Designing a minibinder against a DUF3617 family protein

The target was a DUF3617 family protein from Duganella.

Target sequence: MFYRAIPAALSALLFCSAHAYAAEVVPPQRASGLWKVTPEHSPFSWEICVQADKDRIIEDDVWAGFERECVLESQQKEGAAYRYTAVCDKTTRLSLSMSGDFASAYKIEFSTTYPGLGGKMETQQDTLTGRFAGACPAAIPPGAKQMTRGPLIKSPYGQR

Starting binder sequence: MKKEKKKEIIEALEELKELFKDKKVRSKNFGAKSFLKEYVDELEEELDEEDDDDDDDDDIEENLDMLKEALEFLLKIINQ

The predicted pose of the binder on its target:
């Protein structure tokens, strides 16, 4: 008659602890191959040769070219969409949403919010559309980007 | 003439690099605009290769013309 307090309390604590370690949310993975990436509000577009196990779609599509110090705030799946927020370079909040199958097409909608003139917060928005374009040609090795009307950008894979 | 074109390219490159120091420019340059820095870095490397002792004038001038057009295009994009 003296077992009531110990087993119930221990079981409840163990079950509560287990819920804290749910599966990790990670960015979507693009299929290996050539992807044509088109921004909505820029004449720049590019083709990137993706190797799925080395790809970092946020770094390669969104950060590419700038070293950024981004501190993750949150990431989550909301239905079919992946959402990510971070504070980059101490002052700029990046918010993005990714959708699509990442085998034939995807879309990245993002915004940045940062202090402008007089400390008033300003927001910029854009959308990237990715479309699968088949096998990578020899001229575009894994991780490299061929800019439309521009140079071949070297692969970051050996540096990360 | 080649020195004149190269000087124009160096000046455009320096202007772009100064713009990239601006916090507001950096905050605006995500997505397609992020590639402006990679683009400039790759063009700078191509310009350094043009300083080889290679004497093929036609190839050098074509590369400088292409670099100049690319840099002018980038300046238009950034100033929008």
């Amino acid at each position: 008659m003296f077992y009531r307090a110990i087993p119930a309390a221990l079981s409840a604590l163990l079950f509560c602890s287990a819920h804290a370690y749910a599966a990790e949310v990670v960015p979507p993975q693009r299929a290996s191959g050539l992807w044509k990436v088109t921004p909505e509000h820029s004449p720049f577009s590019w083709e990137i040769c993706v190797q799925a196990d080395k790809d970092r779609i946020i770094e390669d599509d969104v950060w590419a070219g700038f070293e950024r110090e981004c501190v993750l705030e949150s990431q989550q799946k909301e239905g079919a969409a992946y959402r990510y927020t971070a504070v980059c370079d101490k002052t700029t909040r990046l918010s993005l949403s990714m959708s699509g199958d990442f085998a034939s097409a995807y879309k990245i909608e993002f915004s940045t919010t940062y202090p402008g003139l007089g400390g008033k917060m300003e927001t910029q928005q854009d959308t990237l559309t990715g479309r699968f374009a088949g096998a990578c040609p020899a001229a575009i090795p894994p991780g490299a980007k061929q800019m439309t009307r521009g140079p071949l950008i070297k692969s970051p894979y050996g540096q990360r | 003439m080649k020195k004149e074109k190269k000087k124009e390219i160096i000046e455009a490159l320096e202007e772009l690099k100064e713009l990239f120091k601006d916090k507001k420019v950096r905050s605006k340059n995500f997505g397609a605009k992020s590639f402006l820095k990679e683009y400039v870095d790759e063009l700078e490397e191509e310009l350094d290769e043009e300083d080889d002792d290679d004497d093929d004038d036609d190839d050098i001038e074509e590369n400088l013309d292409m670099l100049k057009e690319a840099l002018e295009f980038l300046l238009k994009i950034i100033n929008q």

All structures and effects described here were computed, not measured by experiment.

1. The first mutant, G31Y, put a large aromatic side chain in place of a loop glycine. The starting design, which served as the initial baseline, had no reliable placement on the target, so no contacts could be assigned to the glycine. The mutant ranked lower. Its placement was also uncertain, leaving no contacts to explain the result, although the loop may need the backbone freedom that glycine allows.

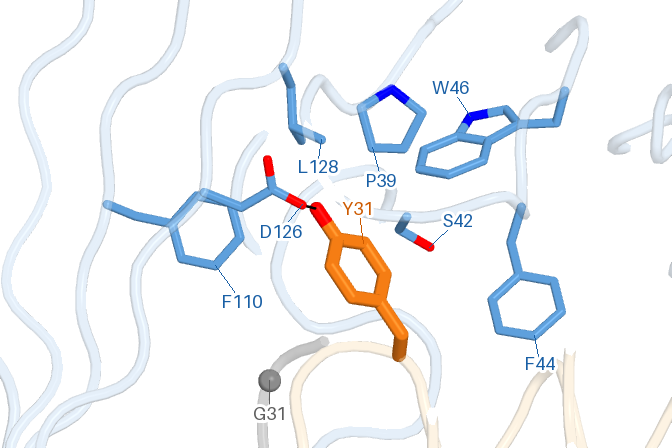
G31Y with the old binder overlaid on the new pose, showing the old side chain in gray, the new one in orange and target residues, including P39, F44, W46 and F110, in blue. Only one of the repeated predictions is pictured each time, with dashes for its possible hydrogen bonds; the text follows the consensus of the predictions, so the two can differ.

2. F30T exchanged the neighboring loop phenylalanine, whose partners were equally unknown, for a small polar residue. The calculation disfavored it. No dependable binding mode emerged, so a role for the lost ring could only be conjectured.

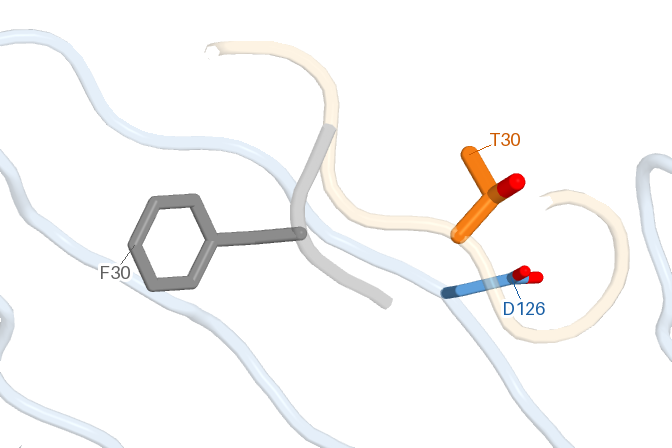
F30T and target D126, with the old binder overlaid on the new pose.

3. L36V shortened a hydrophobic side chain in helix 3 of the binder, where the leucine had no assignable contacts. The rank was essentially unchanged, and the leucine was kept. The valine made no consistent contact with the target and so appeared to offer nothing new.

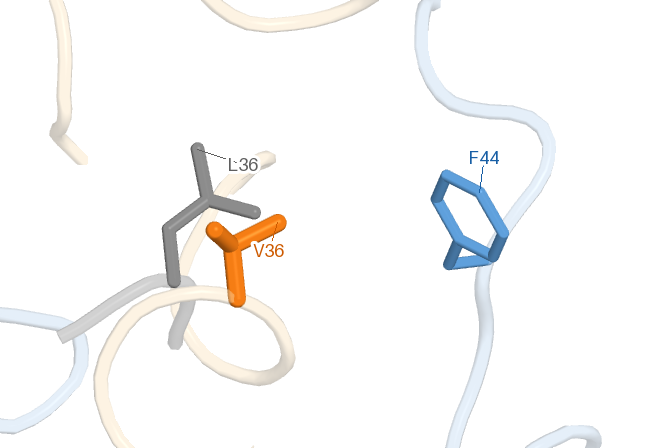
L36V shown with target F44.

4. Y39H replaced a tyrosine farther along helix 3, also without established partners, with a smaller, more polar ring. This mutant was a poorer predicted binder than the baseline. Neither design could be placed on the target with confidence, and the cause remained unclear.

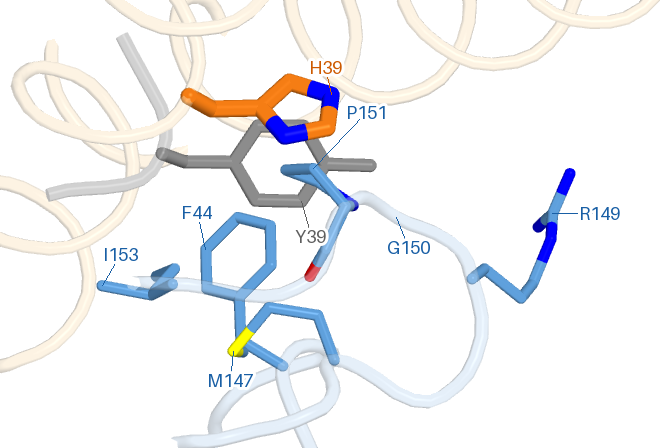
Y39H with target residues including F44, M147, P151 and I153.

5. F30H returned to the loop phenylalanine, its contacts still undefined, and substituted histidine. The mutant ranked about level with the baseline and was not carried forward. The histidine lay against target D126 and formed a hydrogen bond to it. Since histidine was tolerated where threonine was not, a flat ring may have mattered more here than polarity.

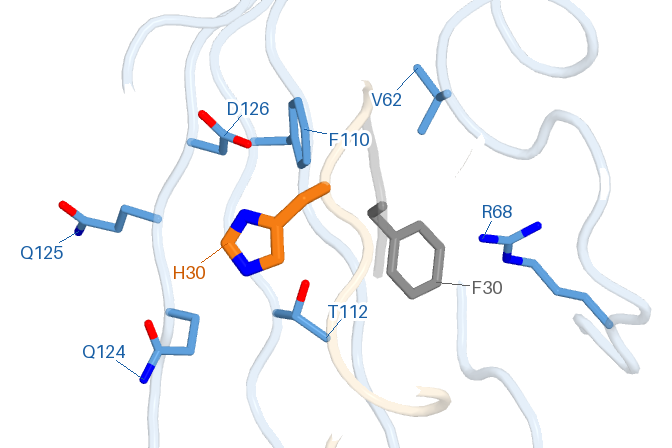
F30H with target residues including V62, F110, T112 and D126.

6. F35D introduced a negative charge into helix 3 in place of a phenylalanine with no known partners. It ranked below the baseline. The aspartate mutant had no well-defined position on the target, so contacts gave no explanation, though the loss of hydrophobic surface was a possible cause.

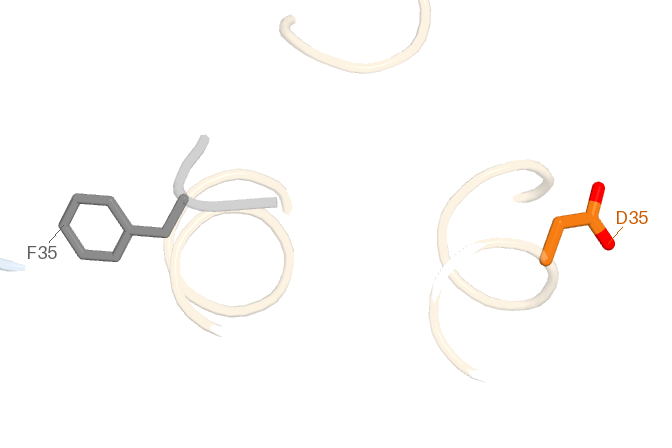
F35D with the old binder overlaid on the new pose and no target residue near enough to be drawn.

7. F35V replaced the same phenylalanine, still without known partners, with a small branched hydrocarbon. The result was a better predicted binder, which became the baseline. The binder now had a defined position, with V35 resting against target W46, K145 and M147. A tryptophan ring, a methionine and the aliphatic stem of a lysine offer a largely nonpolar surface. The site probably suited a compact hydrophobic group, phenylalanine being too bulky and aspartate too polar.

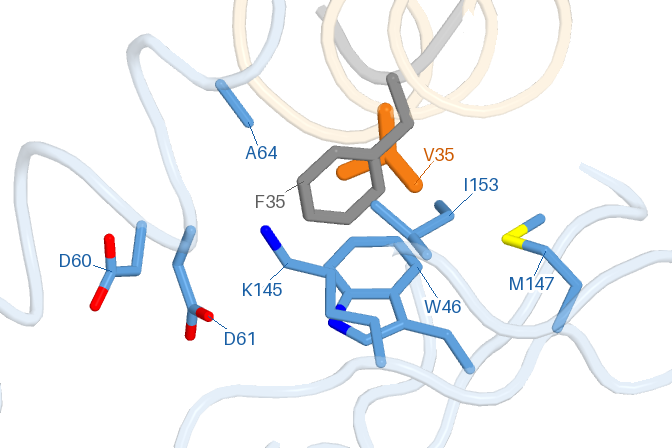
F35V with target residues including W46, K145 and M147.

8. S34T added a methyl group to a helix 3 serine that touched target A64 and hydrogen-bonded to the backbone of target W63 and A64. The calculation showed no real preference, and serine stayed. Threonine still touched A64 but bonded to the backbone of target V62 instead. Either hydroxyl could apparently find a partner along this stretch of main chain.

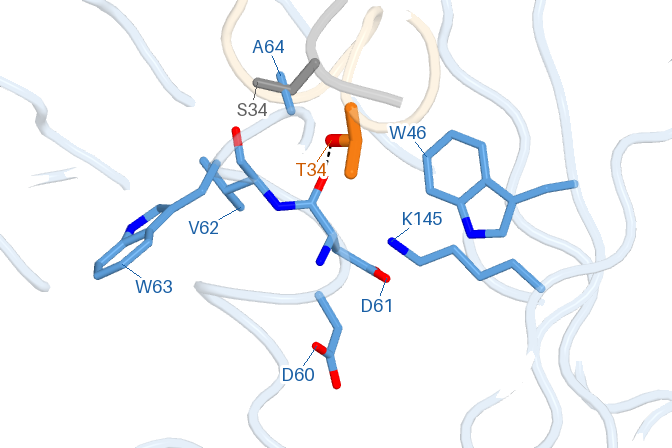
S34T with target residues including V62, W63 and A64.

9. A32V enlarged an alanine near the start of helix 3 that touched only target P39. This replacement was favored and joined F35V in the baseline. Valine kept the contact with P39 and also reached target F44 and W46, probably filling space beside these aromatic rings that alanine had left open. Elsewhere, binder L36 and M66 came into contact with target M147, and the hydrogen bond from binder S34 to the backbone of target W63 gave way to one with V62.

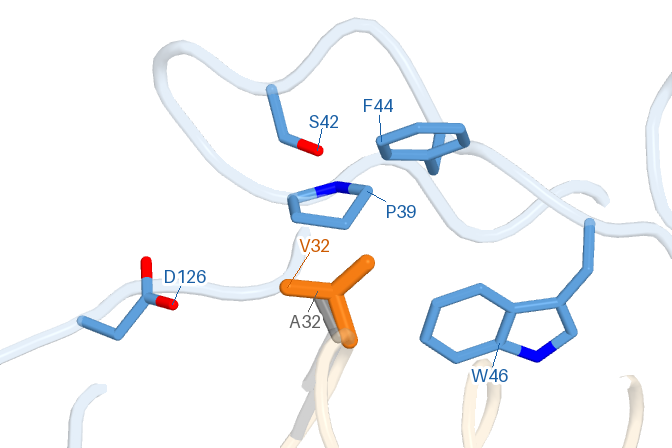
A32V with target residues including P39, F44 and W46.

10. F30I tested the loop phenylalanine in a setting where its partners were visible: it lay among target V62, W63, R68, C88, T92, L94, F110 and T112. The mutant ranked lower. Isoleucine retained only V62, W63, F110 and T112, and binder N29 lost a backbone hydrogen bond to target R68. Hydrophobicity alone therefore seemed insufficient. Threonine and isoleucine, both branched close to the backbone, had each fared worse than phenylalanine, while histidine had held level, suggesting that this position needed the reach and flat shape of a ring.

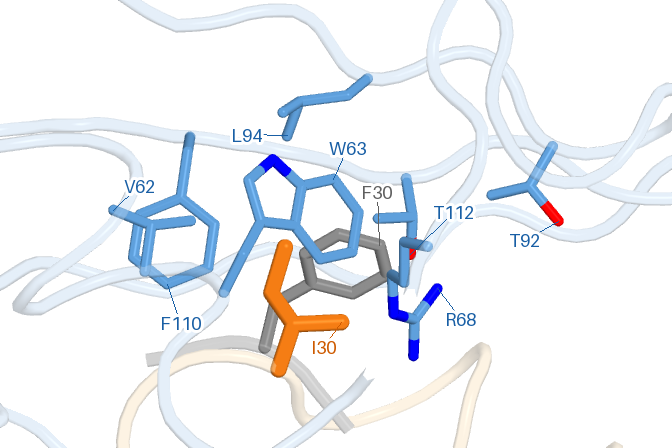
F30I with target residues including V62, W63, L94, F110 and T112.

11. E42A trimmed a helix 3 glutamate that lay against target P151, I153 and K154. The mutant ranked higher, making A32V/F35V/E42A the baseline. Alanine kept the contacts with P151 and I153 and gave up K154. A methyl group plausibly suited these two nonpolar residues better than a carboxylate did, and alanine also favors helix formation. Distant changes may have contributed as well. Binder N29 left target F66 and R68, forming a backbone hydrogen bond to target Q124 and a hydrogen bond to target D126. Binder K33 met target F66, while binder F30 lost contact with target W63.

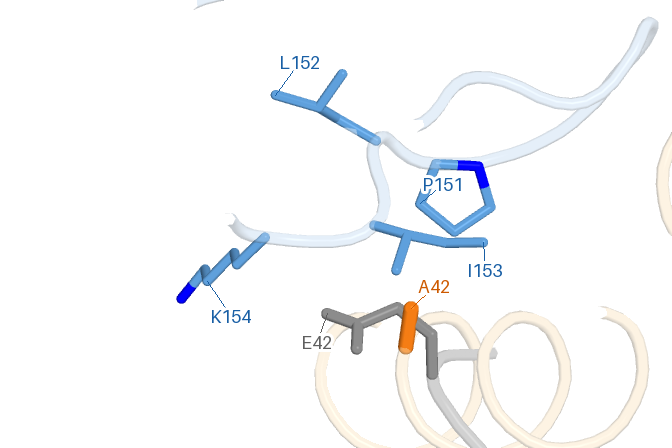
E42A with target P151, L152, I153 and K154.

12. N29Y placed a tyrosine at the loop asparagine that was hydrogen-bonded to target Q124 and D126. The mutant was a far poorer predicted binder. Tyrosine made neither bond and lay instead against target H41, S42 and P43. Binder S27 also lost its packing and hydrogen bond with target T92 and its backbone hydrogen bond to target T112. The large ring probably could not fit the asparagine's polar site and disturbed the adjoining segment as it moved.

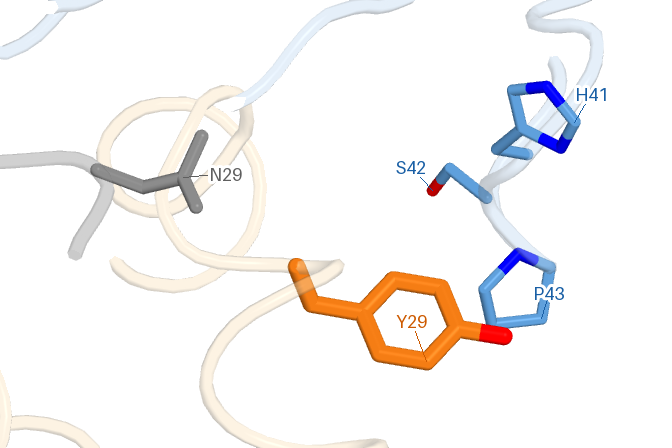
N29Y with target H41, S42 and P43, the old binder being overlaid on the new pose.

13. K23P put proline into helix 2 in place of a lysine that had no persistent contact with the target. The ranking scarcely moved, and the baseline was retained. Proline made no lasting contact either. Although it often disrupts helices, any distortion at this position outside the interface seemed to matter little.

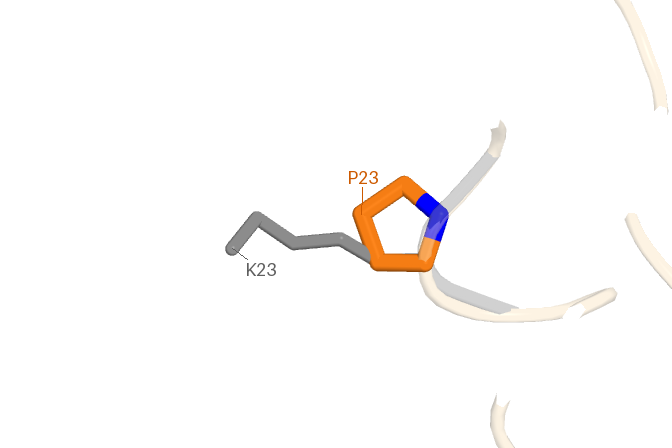
K23P, with no target residue near enough to be drawn.

14. K37V substituted valine for a helix 3 lysine that leaned on target F66. The calculation strongly disfavored the change. Valine still touched F66, but contacts shifted elsewhere. Binder F30 and E38 gained contacts with target W63 and G65, respectively, and binder S34 bonded to the backbone of target A64. Meanwhile, binder S27 lost its hydrogen bonds to target T92 and T112, and binder K28 no longer packed against target Q124. Valine, which is short and less suited to helices than lysine, may have altered how the binder sat, at a cost that the new contacts did not repay.

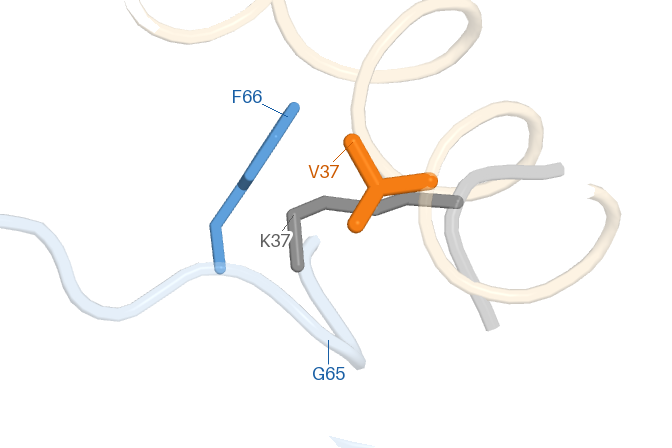
K37V with target G65 and F66.

15. S27F replaced a helix 2 serine that nestled against target T92 and Y114, with a hydrogen bond to T92 and a backbone hydrogen bond to target T112. This mutant ranked lower than the baseline. Phenylalanine kept only the contact with Y114. In addition, binder N29 lost its bonds to target Q124 and D126, and binder K33 parted from target F66. Binder F30, S34 and E38 made the same gains as in K37V, again without net benefit. A small hydroxyl-bearing residue probably allowed a close approach to the target's strands that the ring prevented.

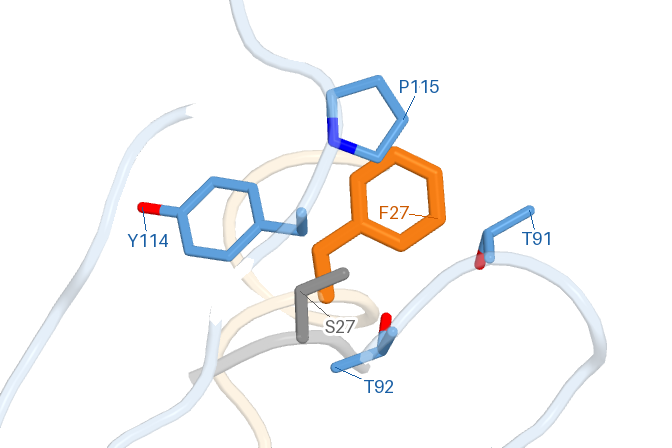
S27F with target T91, T92, Y114 and P115.

16. E46H changed a helix 3 glutamate that only grazed target P151. The outcome was a poorer predicted binder. Histidine did settle against P151, binder N29 returned to target F66 and R68, and binder F30 regained target W63. However, binder S27 lost its packing with target T92 and its backbone hydrogen bond to target T112, and N29 lost its backbone bond to target Q124. As with N29Y, K37V and S27F, the lower rank accompanied lost contacts in binder segment 27–29, which suggested that these were worth more than added packing at the edge of the site.

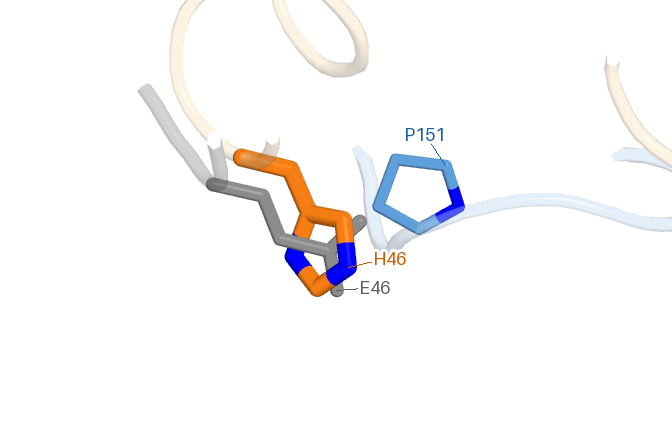
E46H with target P151.

The best design was A32V/F35V/E42A. It ranked far higher than the starting design, and its interface was predicted with confidence.

Final binder sequence: MKKEKKKEIIEALEELKELFKDKKVRSKNFGVKSVLKEYVDALEEELDEEDDDDDDDDDIEENLDMLKEALEFLLKIINQ

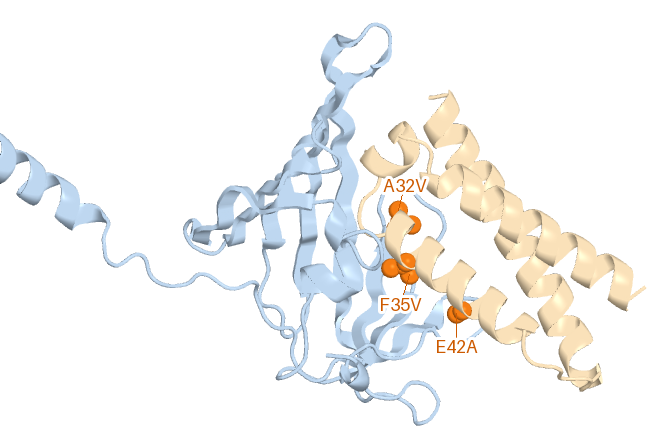
The whole final complex, with the target in pale blue, the binder in pale orange and the side chains that differ from the start as orange spheres.

For this target, the predictions favored compact nonpolar side chains along helix 3 of the binder. Valine at position 32 covered target P39, F44 and W46, valine at 35 met target W46, K145 and M147, and alanine at 42 lay against target P151 and I153. Fit appeared to count for more than bulk, since one of these replacements enlarged a side chain and the other two made theirs smaller.

Ahead of that helix, the calculation favored a ring at binder position 30, where phenylalanine sat among target V62, C88, L94, F110 and T112. It also favored small residues around that ring: serine at 27 bonded to target T92 and T112, asparagine at 29 bonded to target Q124 and D126, and glycine at 31 joined backbone to backbone with target V62. Either serine or threonine served at binder position 34, while lysine was preferred to valine at 37, beside target F66.

Binder L36, Y39, M66 and F73 extended the modelled packing over target F44, M147 and P151. Salt bridges linked binder R26 to target E69 and D89, and binder E38, E45 and E69 to target K145, K154 and R149, respectively, although no mutant tested these pairs.

The predictions argued against large aromatic residues at binder positions 27, 29 and 31, threonine or isoleucine at 30, aspartate or phenylalanine at 35, valine at 37, and histidine at 39 or 46. Overall, they favored closely fitted nonpolar packing that left the hydrogen bonds from binder S27 and N29 to the target's strands intact.